# Mutations in a minibinder against an archaeal 5'-deoxynucleotidase

The binder covered a largely helical surface of an archaeal 5'-deoxynucleotidase, where leucine, valine and alanine side chains lay among many glutamates and a few basic residues. All structures and binding outcomes reported here were computed, not measured.

Target sequence: MNLNNDSLNRDSFLEVLGLKEVDRAGWKRSGLTNVESVADHSWGVAFLAIQICPPNLDRLRLLEMAICHDIAEVRIGDITPHDGVDPEEKVRIETEAMLDMAKGFPKGERMLELYLEYEAGETAEARFLKLCDKLDMAFQSYVYQSRTESDLRNFRKTANRLVVEYGYPDLLDGSID

Starting binder, 66 residues: NQELVREALTVLRYLEKHNKNKRMRLVAKYSADYLAEENRRTGGDPATIRRARGLLTRGRKIKARQ

The predicted pose of the binder on its target:
Amino acid sequence: MNLNNDSLNRDSFLEVLGLKEVDRAGWKRSGLTNVESVADHSWGVAFLAIQICPPNLDRLRLLEMAICHDIAEVRIGDITPHDGVDPEEKVRIETEAMLDMAKGFPKGERMLELYLEYEAGETAEARFLKLCDKLDMAFQSYVYQSRTESDLRNFRKTANRLVVEYGYPDLLDGSID
Amino acid sequence: NQELVREALTVLRYLEKHNKNKRMRLVAKYSADYLAEENRRTGGDPATIRRARGLLTRGRKIKARQ
């Protein structure tokens, strides 16, 4: 028996696919226009996971997590630390959006499982996807640097640390230290 | 079905209290609050039960890794 939603809901798909229209807010704050969407970022995370996934990790699970990890942003936008939103309130609205949106999909149960795995950050897959998430942003900052006078090195800070921890010390230029 | 919801809430409240990751403790808190209110409002409709199952399945795995 299908334990997910037994009917397809067009409006649910239309809502989530709107992720293609949600701008990555941090780039706009740095003076960039025509910036990538959150969906573009999610694709980049998935692509990086494909290329650098250690052979002992579950690649399918990583890809599913990458595609789903930011879908709540379609409702709440890409909230950054500079937006002045209470950090706990941000977690509340993200959690509620994810739970509510999952109702509209046949695989909503799995979406919630992946969401919790990513948020707990305890499996090797969840930790590795965090590297891919930050690495996508770091690579994008290199692409964008020629398009702005703003210094984008801060967008690489977390990735610079993580690539050393994962054994890829030369993947980035290390300019943040 | 109400037992599934109760089990999911029990695991989520455990994670809210004991998980080492502050963000996960908050996610567990708000997931539990949402599920409890949804269950009260709907009487445990099929969507509520599916949500409880997803939360319980992963929540148990997270608890077991502590």

The binder's second helix ran along the target from Glu88 to Lys103, while its third helix crossed Leu99 and the stretch from Glu109 to Thr123. Each trial mutated the best design so far, the incumbent, and was compared with it.

## Lys22 to Glu and Arg58 to Gln

The modeled complex suggested that this pair tightened binding, and it became the incumbent. In helix 2, Glu22 gave up the lysine's salt bridge to target Glu88, which gained a hydrogen bond from binder Tyr30. In helix 3, Gln58 lost a salt bridge to target Glu117 but still lay against Glu113, Leu116 and Glu117. Removing a positive charge near target Arg61 may have helped, although binder Lys61 now approached that residue. Neither mutation was tested alone.

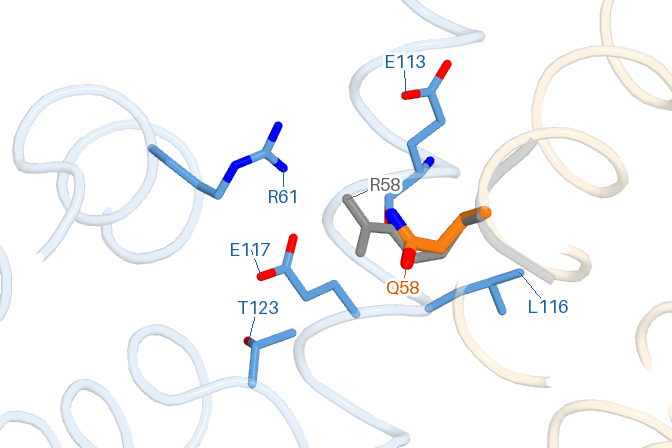
Arg58 to Gln beside target Arg61, Glu113, Leu116 and Glu117, with the old side chain gray, the new one orange and target residues blue. Each close-up shows one of several predicted models, with close polar atoms joined by dashes; the description keeps to bonds found in a majority of the models.

## Gly54 to Asp

Predicted binding was far worse than the incumbent's. Gly54, in helix 3, had only grazed target Glu109 and Glu113. Aspartate pressed against Glu109, and binder Ile62 lost contact with target Leu116. An added carboxylate probably fitted poorly beside two glutamates.

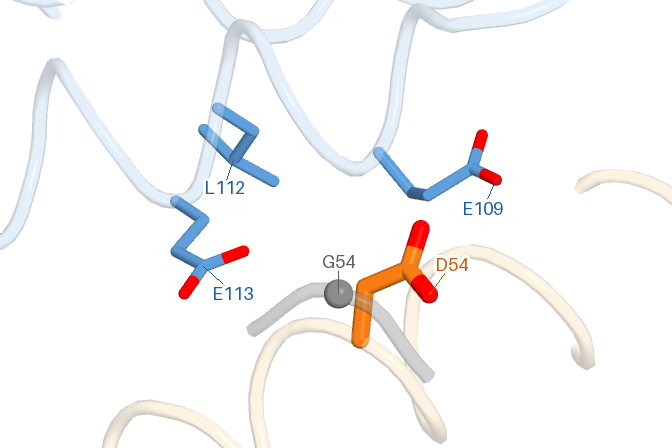
Gly54 to Asp with target Glu109, Leu112 and Glu113.

## Tyr30 to Phe

This mutation lowered predicted affinity. The ring, in helix 2, still rested on target Glu88, Val91, Arg92 and Thr95, but the hydrogen bond to Glu88 disappeared with the hydroxyl. That bond may have mattered in this particular design.

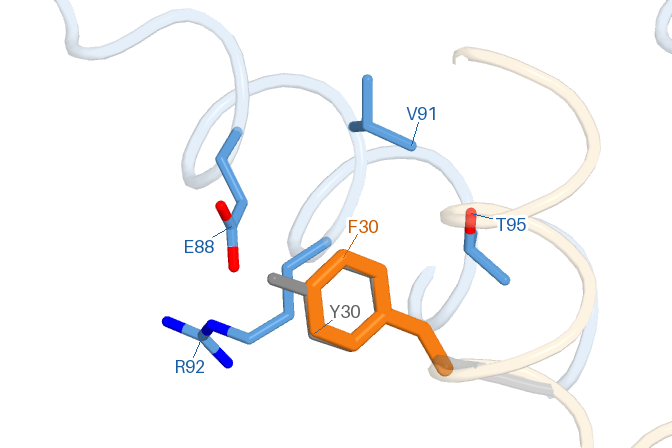
Tyr30 to Phe with target Glu88, Val91, Arg92 and Thr95.

## Asn21 to Arg

The prediction was a large loss of binding. From the loop before helix 2, Asn21 had hydrogen-bonded to the backbone of target Glu119 and Ala120. The variant could not be placed reliably on the target, suggesting that a long arginine could not replace the short amide.

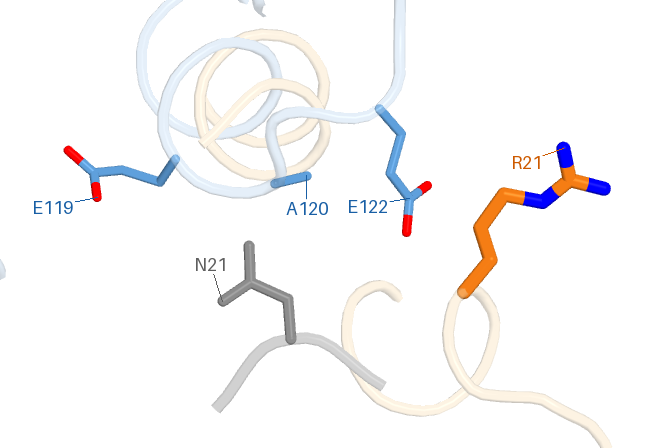
Asn21 to Arg, laid onto the earlier design's pose, with target Glu119, Ala120 and Glu122.

## Arg50 to Lys

The model indicated tighter binding, and Lys50 was carried forward. In helix 3, the arginine had touched target Asn4, Asn5 and Glu109, whereas lysine kept only Glu109. Binder Arg51 lost contact with target Lys103, and binder Lys61 with target Arg61. Relief of these like-charge approaches may have contributed.

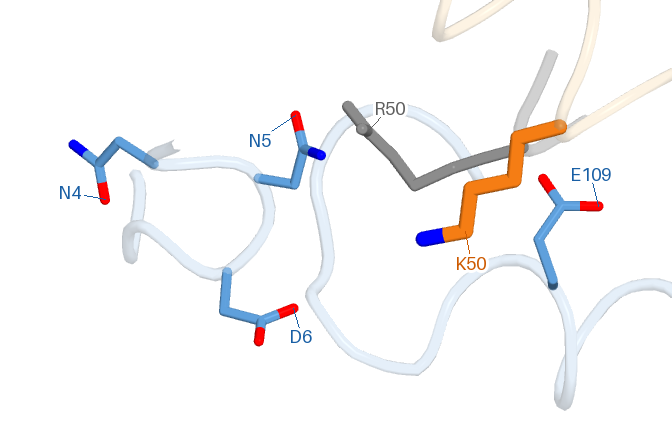
Arg50 to Lys with target Asn4, Asn5, Asp6 and Glu109.

## Arg23 to Lys

Binding was predicted to improve, and this variant became the incumbent. At the start of helix 2, lysine preserved the arginine's salt bridges to target Glu94 and Glu119 and added contact with Val91. Its hydrocarbon stem may have suited the valine in this design while its charge reached the acids.

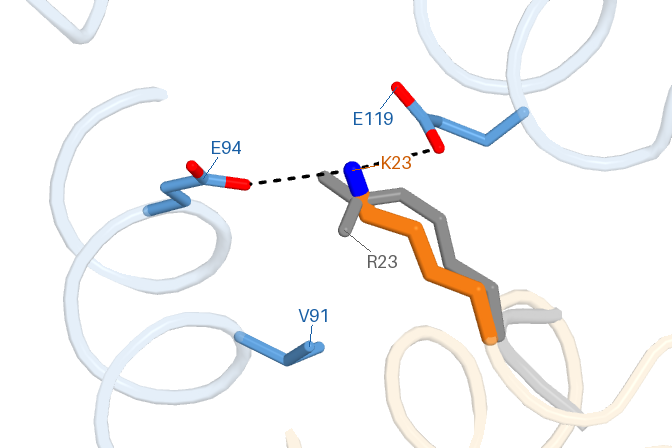
Arg23 to Lys with target Val91, Glu94 and Glu119.

## Lys23 to Gln and Tyr34 to Asp

Predicted affinity fell sharply with this pair, and no dependable binding pose emerged. Neutral glutamine could not reproduce the salt bridges to target Glu94 and Glu119. Further along helix 2, Tyr34 had covered target Glu96, Leu99 and Lys103 and hydrogen-bonded to Asp100 and Lys103. Aspartate replaced that ring with a negative charge beside two acids. Either mutation, or both, could have been responsible.

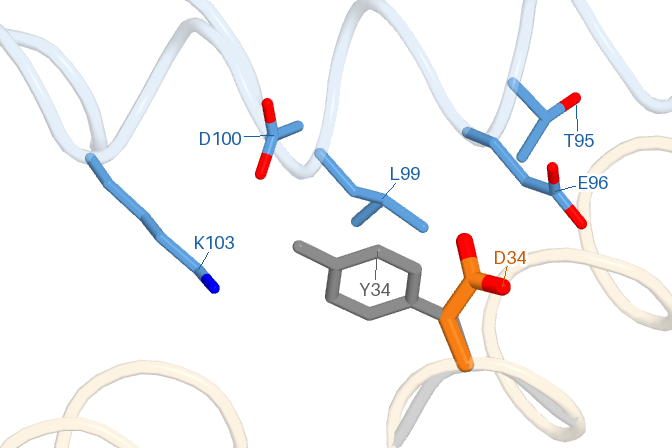
Tyr34 to Asp, laid onto the earlier design's pose, with target Thr95, Glu96, Leu99, Asp100 and Lys103.

## Glu38 to Lys

The computed outcome was a large loss, with the binder's position left uncertain. Glu38, in helix 2, had formed a salt bridge with target Lys103. Reversing the charge presumably turned that attraction into repulsion.

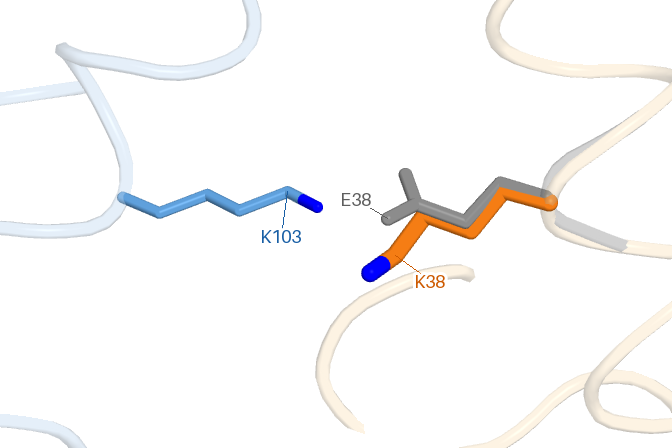
Glu38 to Lys, laid onto the earlier design's pose, with target Lys103.

## Ser31 to Ala

Modeling suggested essentially unchanged binding, so Ser31 stayed. Both small residues only brushed target Thr95 and Leu99 from helix 2, and the hydroxyl apparently contributed little.

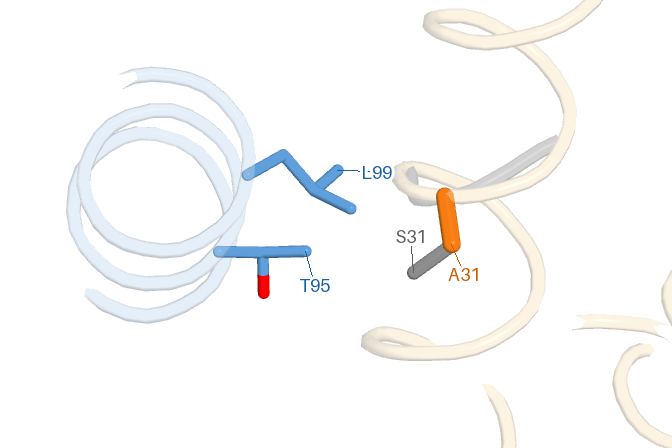
Ser31 to Ala with target Thr95 and Leu99.

## Tyr30 to Phe, with Lys23 and Lys50 present

Predicted binding was about equal to the incumbent's, and tyrosine was retained. As before, phenylalanine lost the hydrogen bond to target Glu88 and kept the ring contacts. The contacts did not explain why the earlier penalty vanished, so the hydroxyl could not be considered essential.

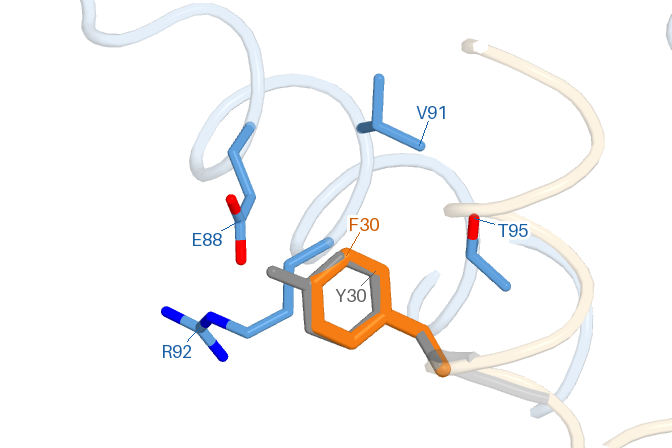
Tyr30 to Phe with target Glu88, Val91, Arg92 and Thr95.

## Leu55 to Tyr

Expected affinity dropped steeply. Leu55, in helix 3, had lightly touched target Leu99, Leu112 and Leu116. Tyrosine settled against Leu116, but the binder lost the Glu38 salt bridge to target Lys103, along with contacts from Tyr34 to target Glu96 and from Arg51 to target Leu99. The bulky ring probably displaced both helices.

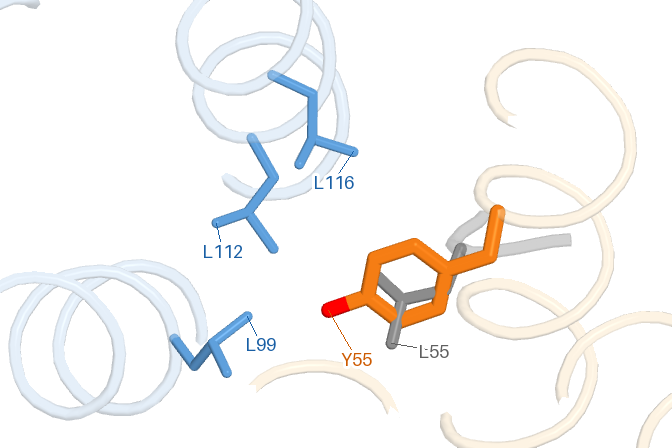
Leu55 to Tyr with target Leu99, Leu112 and Leu116.

## Arg65 to His

The prediction was no appreciable change, and Arg65 remained. At the end of helix 3, both residues lay against target Glu122 and Thr123. New contacts from binder Tyr34 to target Asp100 and binder Arg51 to target Glu109 brought no evident benefit.

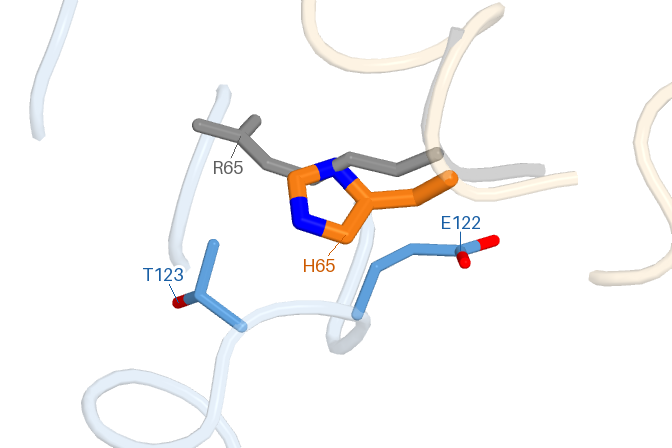
Arg65 to His with target Glu122 and Thr123.

## Leu26 to Val

The modeled complex pointed to much weaker binding. Valine still met target Glu88 and Val91 from helix 2, but binder Tyr30 lost contact with Val91. The shorter, beta-branched residue may have filled the space or supported the helix less well, although the contacts hardly accounted for so large a loss.

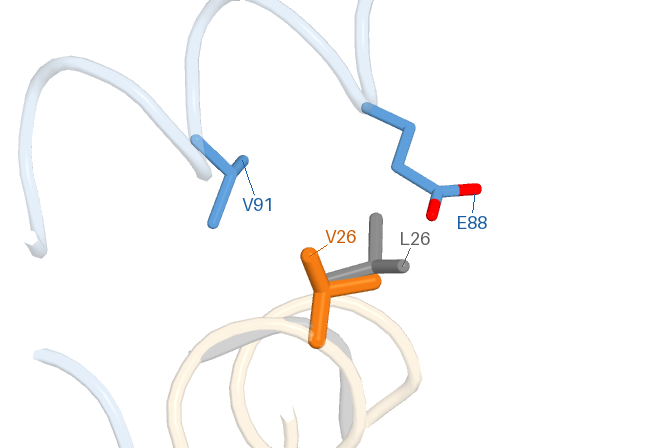
Leu26 to Val with target Glu88 and Val91.

## Val27 to Ala

Binding was predicted to be far worse. Val27, in helix 2, had made only light contact with target Val91, Thr95, Tyr115 and Leu116. Alanine no longer reached Tyr115, and binder Lys23 lost its salt bridge to target Glu94. New polar bonds from helix 3 to target Glu113 did not compensate, suggesting that valine filled a space that helped seat helix 2.

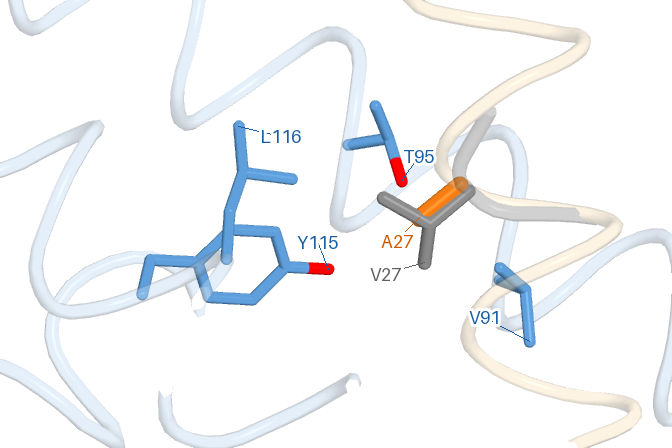
Val27 to Ala with target Val91, Thr95, Tyr115 and Leu116.

## Arg51 to Met

Predicted affinity rose, and Met51 entered the incumbent. In helix 3, arginine had lain across target Leu99 and Leu112, with a hydrogen bond to the Leu99 backbone and a salt bridge to Glu109. Methionine gave up both polar bonds, kept both leucines and added contact with Lys103. Binder Ala47 also reached target Lys103, although binder Tyr34 left it, and binder Val27 closed onto target Tyr115. A flexible, uncharged side chain likely suited this leucine patch bordered by a lysine.

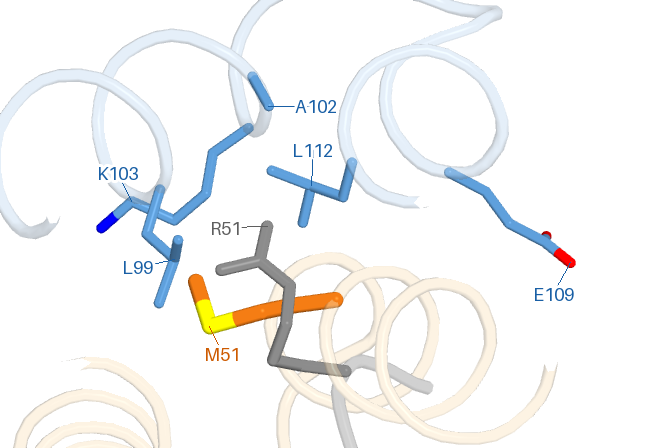
Arg51 to Met with target Leu99, Ala102, Lys103, Glu109 and Leu112.

## Lys23 to Arg and Arg65 to His

The computed result for the pair was little change, and neither was kept. Arg23 exchanged contact with target Val91 for a salt bridge to Glu94, while retaining the one to Glu119. His65 lost the salt bridge that Arg65 now made to target Glu122 and only skimmed Thr123. These effects may have been small or may have offset each other.

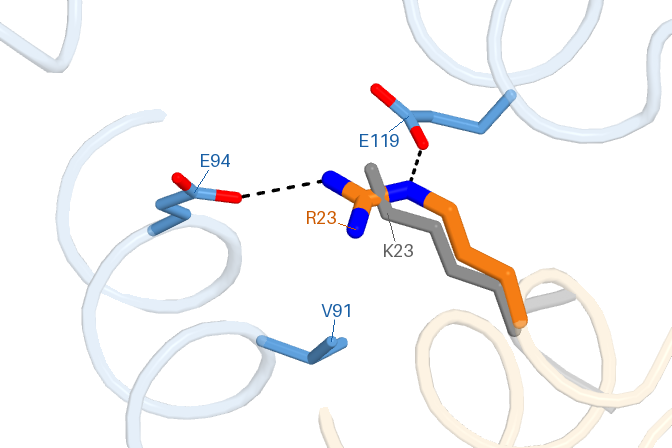
Lys23 to Arg with target Val91, Glu94 and Glu119.

## Gln58 to Asn and Lys61 to Leu

The model suggested that this pair loosened binding. In helix 3, Asn58 kept the glutamine's hydrogen bond to the backbone of target Glu113 but no longer reached Leu116 or Glu117. Binder Leu61 removed a like-charge approach to target Arg61 without making a lasting contact of its own. Lost reach at position 58 was a plausible cause, but was not tested separately.

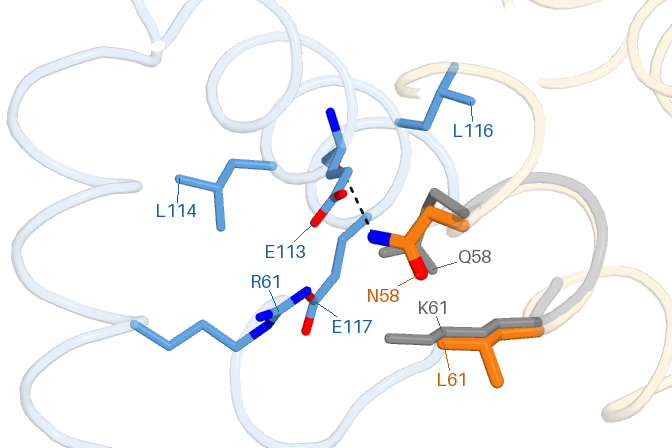
Gln58 to Asn and Lys61 to Leu with target Arg61, Glu113, Leu116 and Glu117.

## Resulting design and target preferences

The best design combined Lys22 to Glu, Arg23 to Lys, Arg50 to Lys, Arg51 to Met and Arg58 to Gln. It was predicted to bind far better than the starting binder, with a confidently modeled interface.

Final sequence: NQELVREALTVLRYLEKHNKNEKMRLVAKYSADYLAEENRRTGGDPATIKMARGLLTQGRKIKARQ

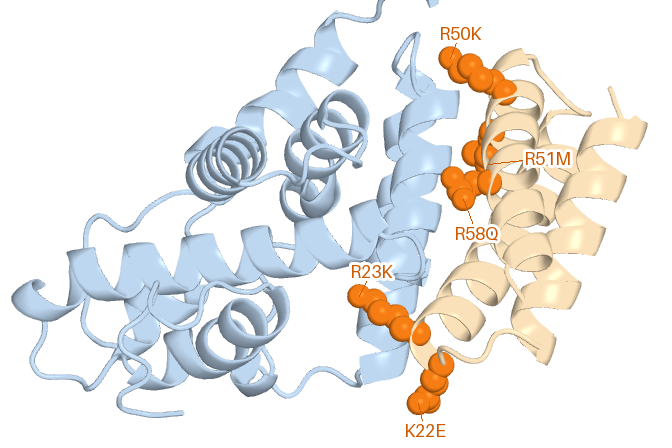
The final complex, with the target pale blue, the binder pale orange and side chains that differ from the start as orange spheres.

The predictions favored nonpolar side chains of well-matched size at the center: binder Leu26 and Val27 near target Val91 and Tyr115, and binder Met51 and Leu55 over target Leu99, Leu112 and Leu116. Aromatic rings at binder positions 30 and 34 covered target Val91 through Asp100, although the Tyr30 hydroxyl mattered inconsistently and Tyr34 was never changed alone.

Around this center, the predictions favored binder Asn21 against the backbone of target Glu119 and Ala120, and binder Glu38 opposite target Lys103. They also supported a basic residue at binder position 23 facing target Glu119, lysine at 50 beside target Glu109 and, more tentatively, glutamine at 58 reaching target Leu116. Binder positions 31 and 65 tolerated the replacements tried.

The predictions argued against shrinking binder residue 26 or 27, enlarging 21 or 55, and placing like charges together, as with an acid at 54 or a base at 38.